Engineer: What is the target, and which part of it does the binder face?

Analyst: It is the sulfur carrier subunit of molybdopterin synthase from Bacillaceae. The site combines hydrophobic strands, an acidic loop and the C-terminal tail. All structures and binding effects here are computed predictions, not measurements.

Engineer: The target sequence is: MIKILYFASMRDLTGKAEENIERMEWSVRELLQWAEETYPNFEKHSVLVAINEEYVTEDEKIRDGDVVVFIPPVSGG

The starting nanobody is: QVQLQESGGGLVQAGGSLRLSCAASGSLFDYYLPGWYRQAPGKEREFVAGINKRGGTLYADSVKGRFTISRDNAKNTVYLQMNSLKPEDTAVYYCAVIKISYPGSDDDGGDLTVYWGQGTQVTVSS

Predicted structure:
């Protein structure tokens, strides 16, 4: 079971604060592709991914019990 | 209050190098996700590099192989070594830290907060 937390614009885009996915063996690349296919306004190249408070690349593996956070794009302030 | 101070920006010719520094108040880099962003004139602020507590790194494709992020925990400082600079790298560079507050058992939804430094100008002339 993989848990995803949605914050800021990701919460608005998905309409959710969190989501549980019954998958045990995803790469970050596969997760990003799933999100883009599931949510029409999700742009996989514009977000960063953190797992358990660490930045990860697209090649990283997601394990059972991991907590995934999408870090949304920032605009200049 | 979180305080970040960038330094090391300046004017450099294409092909040159600069090293940016970001000093943080307290032990911020032990608890937060530090990184560098940049904003060129007329463009949106974009991610450049990030570094994990244990030293793992993440880079934007446009800077891979040229830029290196590092940290010195004793000095509470994060660095961005910029080599092989191009005019397209001209921007204000911002240090940032990301705080992720995970939800608790009380239906607390958690939060994600980004803290920004003041910015340092990097100008790469042709």
């Amino acid at each position: 079971m993989i848990k995803i937390l949605y914050f800021a614009s990701m919460r608005d885009l998905t309409g959710k604060a969190e989501e549980n996915i019954e998958r045990m063996e995803w790469s970050v690349r596969e997760l990003l592709q799933w999100a883009e296919e599931t949510y029409p306004n999700f742009e996989k190249h514009s977000v960063l991914v953190a797992i358990n408070e660490e930045y990860v690349t697209e090649d990283e593996k997601i394990r059972d019990g991991d907590v995934v956070v999408f870090i949304p794009p920032v605009s200049g302030g | 209050q979180v305080q970040l101070q960038e330094s090391g920006g300046g004017l450099v010719q294409a092909g040159g190098s600069l090293r940016l520094s970001c000093a943080a108040s307290g032990s911020l880099f032990d608890y937060y996700l530090p990184g560098w962003y940049r904003q060129a004139p007329g463009k949106e602020r974009e991610f450049v590099a990030g570094i994990n507590k244990r030293g793992g790194t993440l880079y934007a494709d446009s800077v891979k192989g040229r830029f290196t992020i590092s940290r010195d925990n004793a000095k509470n400082t994060v660095y961005l070594q910029m080599n092989s600079l191009k005019p397209e790298d001209t921007a204000v560079y911002y240090c940032a830290v990301i705080k992720i507050s995970y939800p608790g058992s009380d239906d607390d939804g958690g939060d994600l907060t980004v803290y920004w430094g003041q910015g340092t100008q990097v100008t790469v002339s042709s």

Numbering runs sequentially along each chain, without an antibody scheme. The first candidate changes binder glycine 35 to serine, asparagine 52 to isoleucine, isoleucine 98 to phenylalanine and glycine 109 to glutamine. Asn52 in CDR2 hydrogen-bonds to target Tyr55's backbone, while in CDR3 Ile98 meets target Ile71 and Gly109's backbone bonds to target Arg11. What happens?

Analyst: Predicted binding is reduced, and no reliable pose emerges. Isoleucine cannot make asparagine's side-chain bond, but any of these substitutions could be responsible. The starting design remains the reference, our running best.

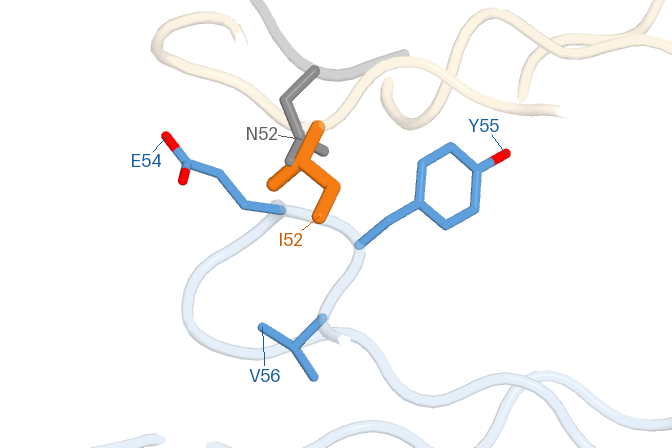
Asparagine 52 to isoleucine, overlaid on the earlier pose near target Glu54 and Tyr55, with the old side chain gray, the new orange and the target blue. Dashes in these pictures mark polar contacts in a single prediction; the discussion ignores those that don't recur across predictions.

Engineer: What about leucine 33 to aspartate, tyrosine 102 to asparagine and glycine 109 to isoleucine? Leu33 in CDR1 lies against target Glu53, Glu54 and Tyr55. Tyr102 in CDR3 covers target Leu5, Glu53 and Val67.

Analyst: The modelled interface deteriorates. Binder positions 102 and 109 lose steady contact, and Asp33 sits near target Glu54, where like charges probably repel.

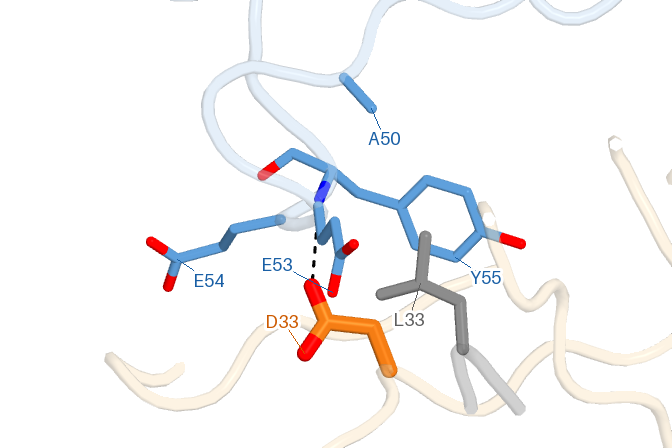
Leucine 33 to aspartate beside target Glu53, Glu54 and Tyr55.

Engineer: Take tyrosine 102 to phenylalanine, proline 103 to leucine and leucine 112 to serine. Pro103 rests on target Leu5, and Leu112 on target Phe7 and Ile71.

Analyst: This is far less likely to bind, by the model, and its placement is uncertain. Losing tyrosine's hydroxyl, which bonded to target Glu53's backbone, and leucine's hydrophobic bulk could both matter.

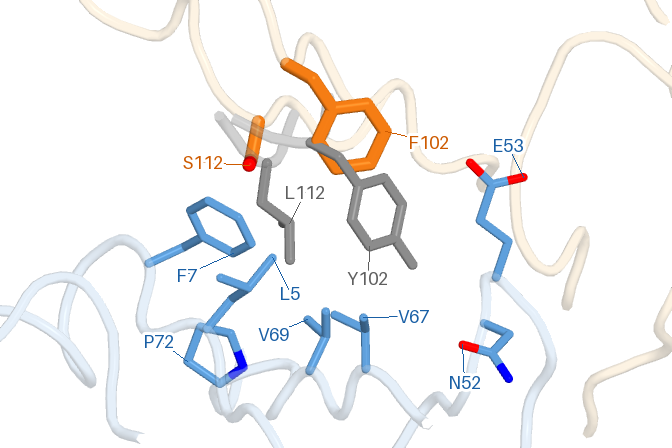
Leucine 112 to serine and tyrosine 102 to phenylalanine, overlaid on the earlier pose near target Leu5, Phe7 and Glu53.

Engineer: And proline 34 to methionine, tyrosine 102 to glutamate and aspartate 111 to leucine? Pro34 only grazes target Tyr55, and Asp111 target Phe7.

Analyst: Predicted binding falls sharply, with no dependable pose. Glutamate plausibly suits neither target Leu5 nor the acidic Glu53, both neighbours of the tyrosine.

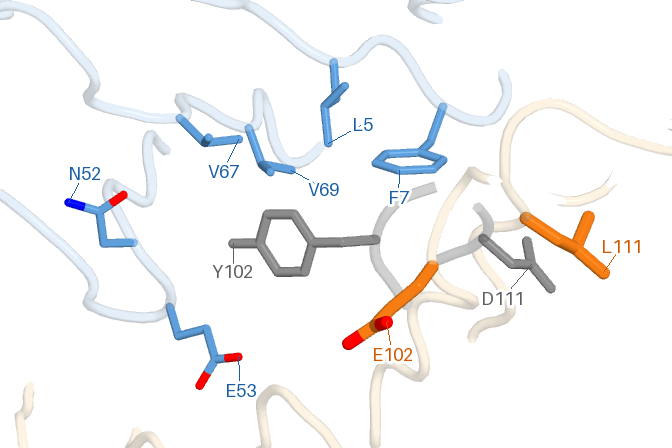
Tyrosine 102 to glutamate and aspartate 111 to leucine near target Leu5, Phe7 and Glu53.

Engineer: Suppose we change leucine 33, leucine 58 and aspartate 111 to tyrosine. Both leucines contact target Tyr55, and Leu58 also reaches target Thr57.

Analyst: It underperforms badly in silico. The rings may crowd the interface, but without a trustworthy pose that is conjecture.

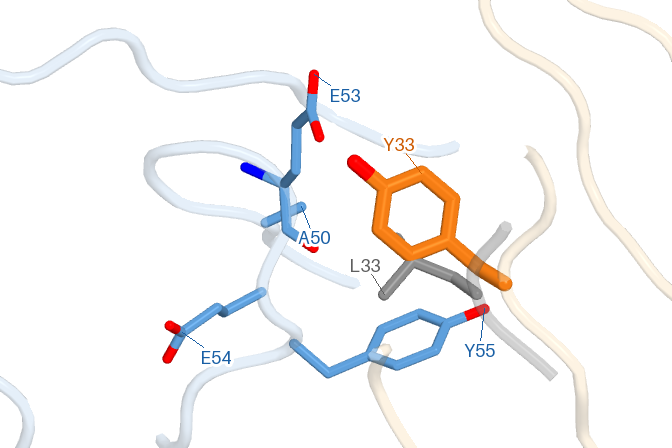
Leucine 33 to tyrosine near target Ala50, Glu53 and Tyr55.

Engineer: Next come asparagine 52 to glycine, lysine 99 to arginine and serine 101 to aspartate. Asn52 contacts target Glu54 and Tyr55, Lys99 has no steady partner, and Ser101 brushes target Phe7.

Analyst: Predicted binding is improved, and this becomes the reference. Gly52 makes little contact, and binder Tyr102 loses its bond to target Glu53's backbone. However, binder Lys53 now pairs backbone to backbone with Glu53 and bonds to target Glu54, while binder Arg54 bonds to target Asn52's backbone. Glycine may let CDR2 settle against the acidic loop, though its effect is not isolated.

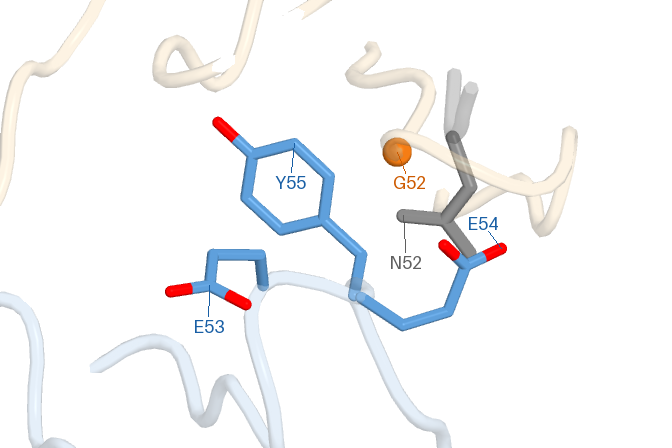
Asparagine 52 to glycine beside target Glu53, Glu54 and Tyr55.

Engineer: From there, how do lysine 53 to arginine, serine 105 to aspartate and aspartate 111 to alanine fare? Lys53 holds target Glu53 and Glu54, while the other two make little or no contact.

Analyst: Predicted binding is essentially unchanged, so the reference stays. Arg53 keeps both backbone bonds, and the other positions remain peripheral, which may explain the tolerance.

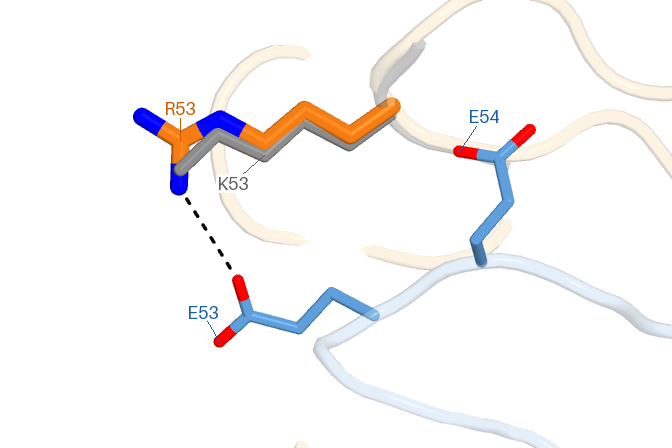
Lysine 53 to arginine beside target Glu53 and Glu54.

Engineer: Consider proline 34 to asparagine, glycine 50 to lysine and glycine 56 to serine. Pro34 and Gly50 skim target Tyr55, and Gly56's backbone bonds to target Glu54.

Analyst: The modelled interface deteriorates greatly. Ser56 adds hydrogen bonds and Lys50 reaches target Leu48 and Tyr55, but binder Ile98 loses target Ile71. A long, charged side chain against hydrophobic surface may cost more than the new contacts repay.

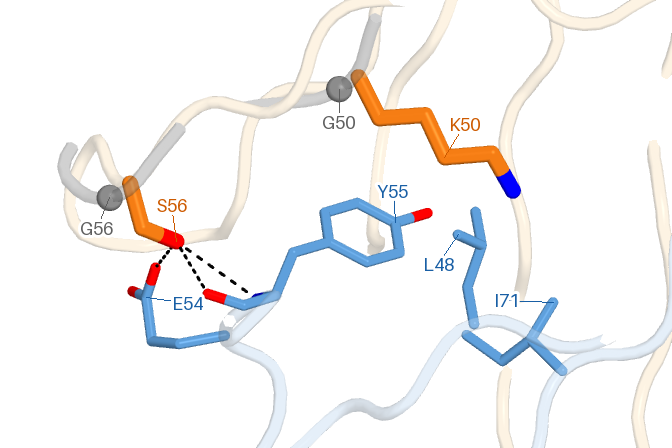
Glycine 56 to serine and glycine 50 to lysine near target Leu48, Glu54 and Tyr55.

Engineer: What of glycine 55 to arginine, leucine 58 to proline, proline 103 to glycine and leucine 112 to isoleucine? In this reference they contact target Glu54, the Leu48/Tyr55/Thr57 surface, Leu5 and Phe7, respectively.

Analyst: The set is predicted to weaken binding. Ile112 adds target Ile71, but Arg55 and Gly103 have no steady partners, and Pro58 keeps only target Tyr55. The backbone pairing with target Glu53 also goes, suggesting CDR2 is displaced.

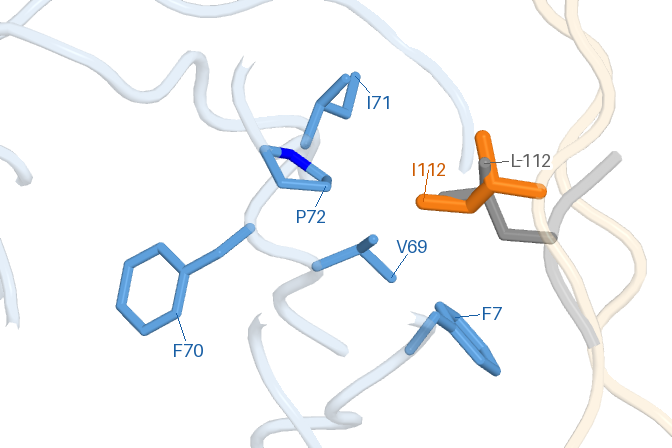
Leucine 112 to isoleucine near target Phe7, Ile71 and Pro72.

Engineer: How about arginine 54 to threonine, glycine 56 to tyrosine and leucine 58 to phenylalanine? Arg54 bonds to target Asn52 and Glu54, Gly56 to Glu54, and Leu58 lies across target Leu48, Tyr55 and Thr57.

Analyst: It underperforms in silico. Thr54 still bonds to target Glu54 and both rings reach target Thr57, but several CDR2 backbone bonds disappear. The added bulk may push the loops out of register.

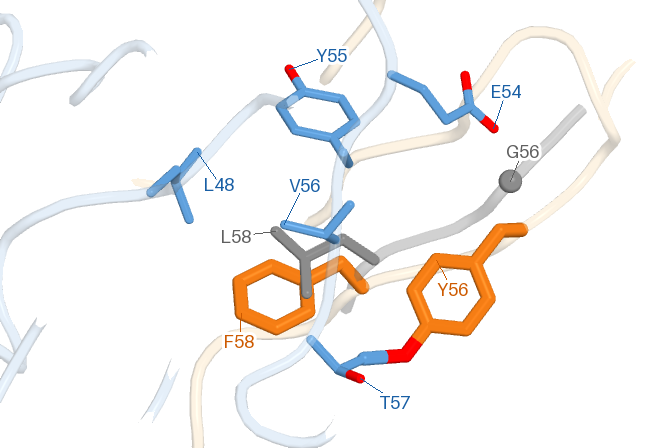
Leucine 58 to phenylalanine and glycine 56 to tyrosine near target Leu48, Tyr55 and Thr57.

Engineer: Now glycine 52 to asparagine, lysine 53 to arginine and aspartate 111 to glycine. Gly52 and Asp111 touch the target only lightly, while Lys53 pairs with target Glu53.

Analyst: Predicted binding is reduced. Asn52 regains its bond to target Tyr55 and Arg53 forms a salt bridge with target Glu54, but binder residues 53 to 55 lose their backbone bonds. Arg53 was tolerated earlier, so Asn52 is the likelier cause.

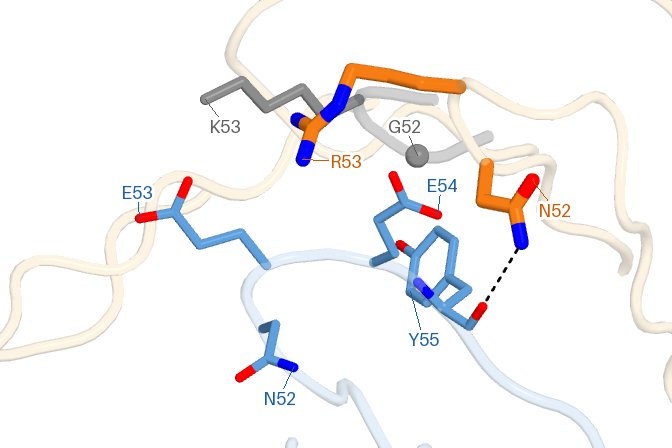
Lysine 53 to arginine and glycine 52 to asparagine near target Glu53, Glu54 and Tyr55.

Engineer: And glycine 52 to serine, with lysine 53 to arginine and proline 103 to aspartate? That involves the same acidic loop, plus Pro103's contact with target Leu5.

Analyst: This too is less likely to bind, by the model. Ser52 bonds to target Glu54, but Arg53 loses the backbone pairing and Asp103 leaves Leu5. Even a small side chain at binder position 52 may obstruct the close approach.

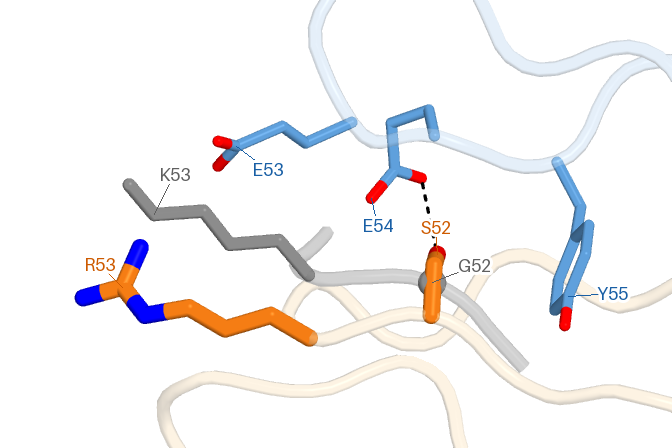
Lysine 53 to arginine and glycine 52 to serine near target Glu53 and Glu54.

Engineer: Take leucine 33 to methionine, lysine 53 to arginine, glycine 56 to arginine and valine 114 to arginine. Leu33 meets target Glu53 and Tyr55, Lys53 and Gly56 bond to the acidic loop, and Val114 grazes target Val74.

Analyst: The modelled interface improves, making this the new reference. Met33 adds target Ala50 and Glu54, and its backbone bonds to target Tyr55. Arg53 and Arg56 form salt bridges with target Glu53 and Glu60, respectively, and Arg114 bonds to target Pro72's backbone. Flexible packing and complementary charge probably both help, though credit cannot be divided.

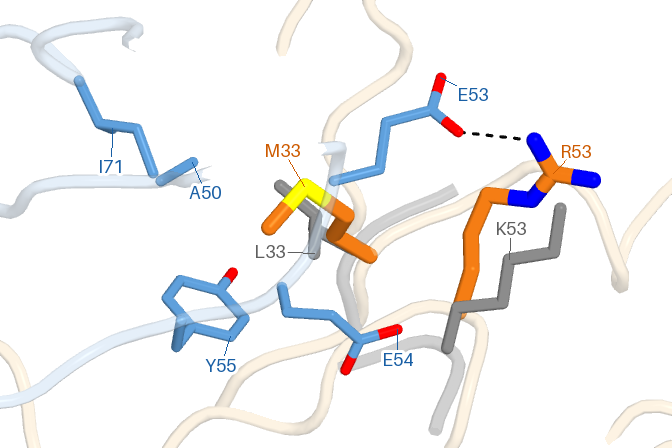
Leucine 33 to methionine and lysine 53 to arginine near target Ala50, Glu53 and Tyr55.

Engineer: What follows from proline 34 to alanine, arginine 54 to tyrosine, arginine 56 to lysine and leucine 112 to valine? Pro34 skims target Tyr55, the arginines pair with target Glu54 and Glu60, and Leu112 covers target Phe7, Ile71 and Pro72.

Analyst: They are predicted to weaken binding. Lys56 keeps its salt bridge, but Tyr54 cannot form one, and the shorter Val112 retains only Phe7. Lost charge and reach are plausible causes.

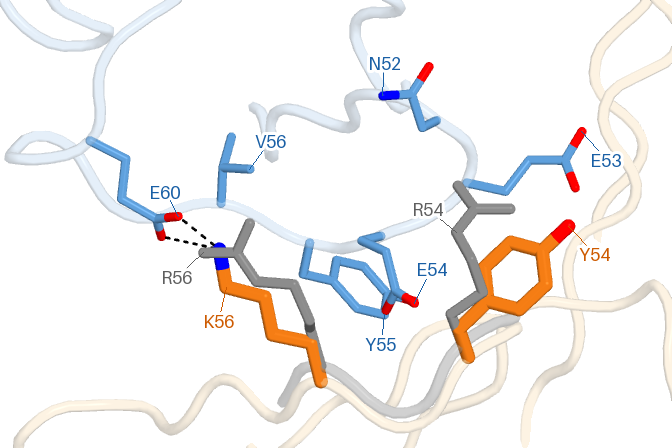
Arginine 56 to lysine and arginine 54 to tyrosine near target Asn52, Glu54 and Glu60.

Engineer: Consider glycine 50 to aspartate, aspartate 101 to serine and tyrosine 102 to arginine. The first two brush target Tyr55 and Phe7, while Tyr102 rests on target Leu5 and bonds to target Glu53.

Analyst: Predicted binding is greatly reduced, and the model cannot place the binder reliably. Arginine might complement Glu53 yet replace the ring poorly, and Asp50 may bury a charge.

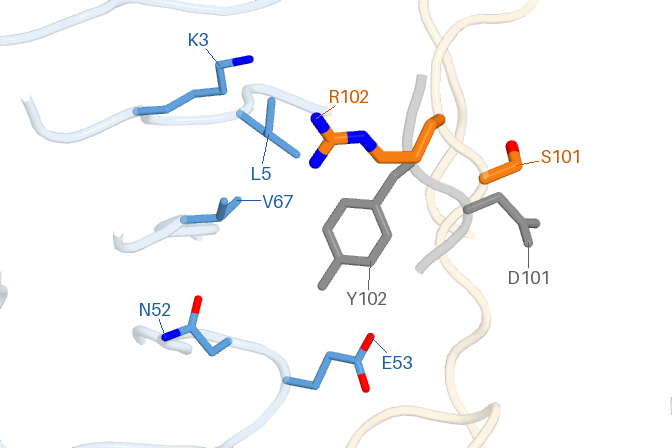
Tyrosine 102 to arginine and aspartate 101 to serine near target Lys3, Leu5 and Glu53.

Engineer: And glycine 35 to tyrosine, arginine 53 to threonine, tyrosine 102 to histidine and aspartate 111 to tryptophan? Arg53 and Tyr102 both hold target Glu53, while the others have only glancing contacts.

Analyst: It underperforms in silico. Tyr35 gains target Tyr55 and Val74, but Thr53 lacks the salt bridge and His102 keeps only target Leu5. The looser hold on Glu53 probably contributes.

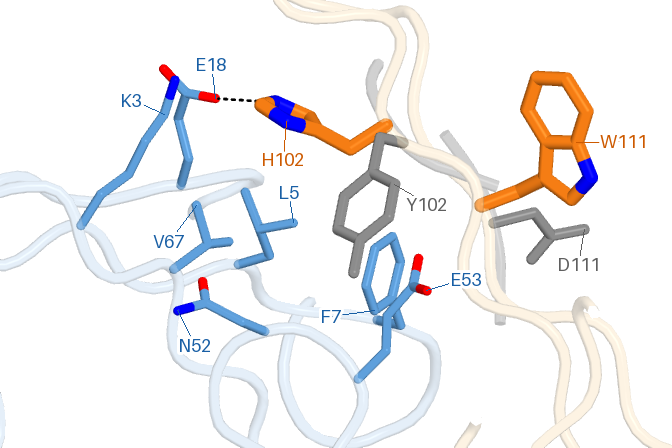
Tyrosine 102 to histidine and aspartate 111 to tryptophan near target Leu5, Phe7 and Glu53.

Engineer: What about glycine 50 to serine, isoleucine 51 to leucine and arginine 53 to serine? The first two skim target Tyr55, and Arg53 grips target Glu53 and Glu54.

Analyst: The modelled interface deteriorates severely. Ser50 lies against Tyr55, but Ser53 gives up both the salt bridge and the backbone bonds, suggesting that CDR2 has come loose.

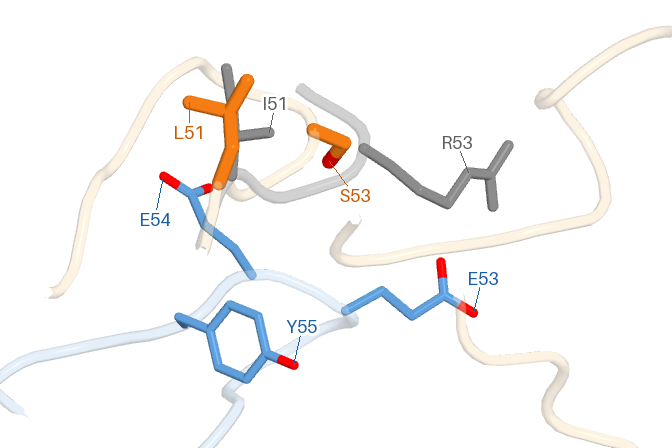
Arginine 53 to serine and isoleucine 51 to leucine near target Glu53, Glu54 and Tyr55.

Engineer: Then glycine 52 to isoleucine, isoleucine 100 to methionine and glycine 109 to proline? Gly52 borders the acidic loop, Ile100 covers target Phe7 and Val69, and Gly109 bonds to target Arg11.

Analyst: This is much less likely to bind, by the model, with no credible pose. Bulk at position 52 is again suspect, and proline may distort CDR3.

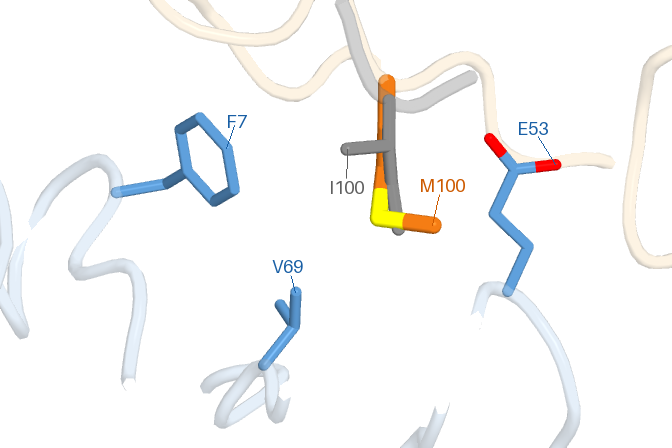
Isoleucine 100 to methionine near target Phe7 and Val69.

Engineer: How do methionine 33 to tyrosine, arginine 53 to lysine, glycine 110 to valine and aspartate 111 to methionine fare? Met33 and Arg53 engage the acidic loop, while the others graze target Phe7.

Analyst: Predicted binding drops steeply, although Tyr33 and Lys53 preserve their predecessors' contacts and Val110 settles against Phe7. Binder Tyr102 loses target Glu53 and binder Leu58 loses target Thr57, but the contacts do not fully explain so large a fall.

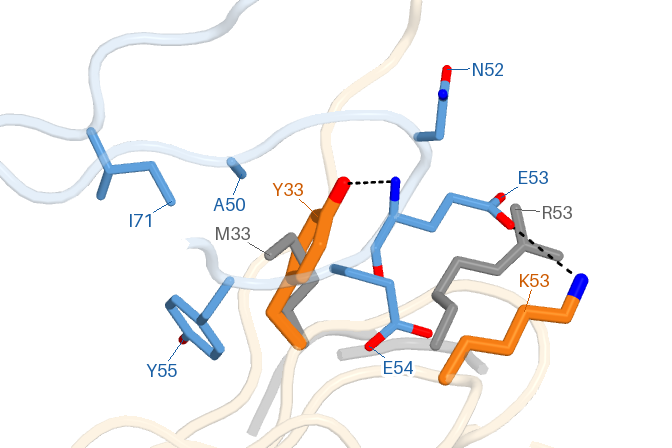
Methionine 33 to tyrosine and arginine 53 to lysine near target Ala50, Glu53 and Tyr55.

Engineer: Which design is best overall?

Analyst: The one carrying Met33, Gly52, Arg53, Arg56, Arg99, Asp101 and Arg114. It far outperforms the start in silico, with moderate confidence in its interface. Its sequence is: QVQLQESGGGLVQAGGSLRLSCAASGSLFDYYMPGWYRQAPGKEREFVAGIGRRGRTLYADSVKGRFTISRDNAKNTVYLQMNSLKPEDTAVYYCAVIRIDYPGSDDDGGDLTRYWGQGTQVTVSS

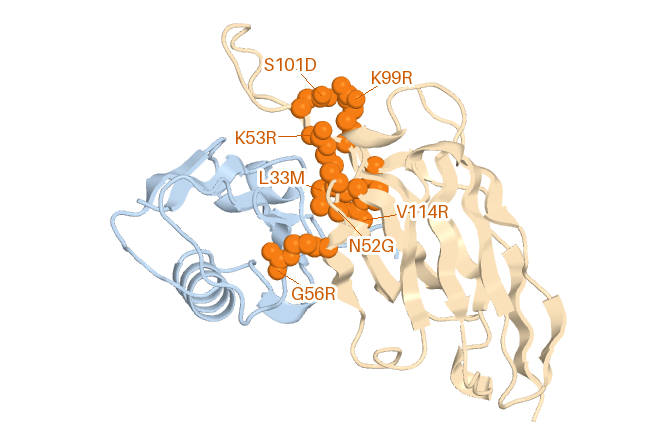
The final complex, with the target pale blue, the binder pale orange and side chains that differ from the start as orange spheres.

Engineer: What does this target want from a binder?

Analyst: The predictions favor a CDR2 that bonds closely to the acidic loop's backbone, with glycine at binder position 52 and basic side chains at 53, 54 and 56 facing target Glu53, Glu54 and Glu60. Flexible Met33 and aliphatic Leu58 suit the surface around target Tyr55.

They also favor hydrophobic cover from binder Ile98, Ile100, Pro103 and Leu112 over target Leu5, Phe7, Val69 and Ile71, with binder Tyr102 supplying both a ring and a hydrogen bond. Binder Gly109 bonds to target Arg11, while Arg114 and the framework's Tyr37, Arg45 and Trp116 hold the tail at target Pro72 and Val74.

They argue against side chains at binder positions 50 and 52, aspartate or tyrosine at 33, replacing Tyr102 and shortening Leu112. Because substitutions always came in groups, these preferences remain inferences.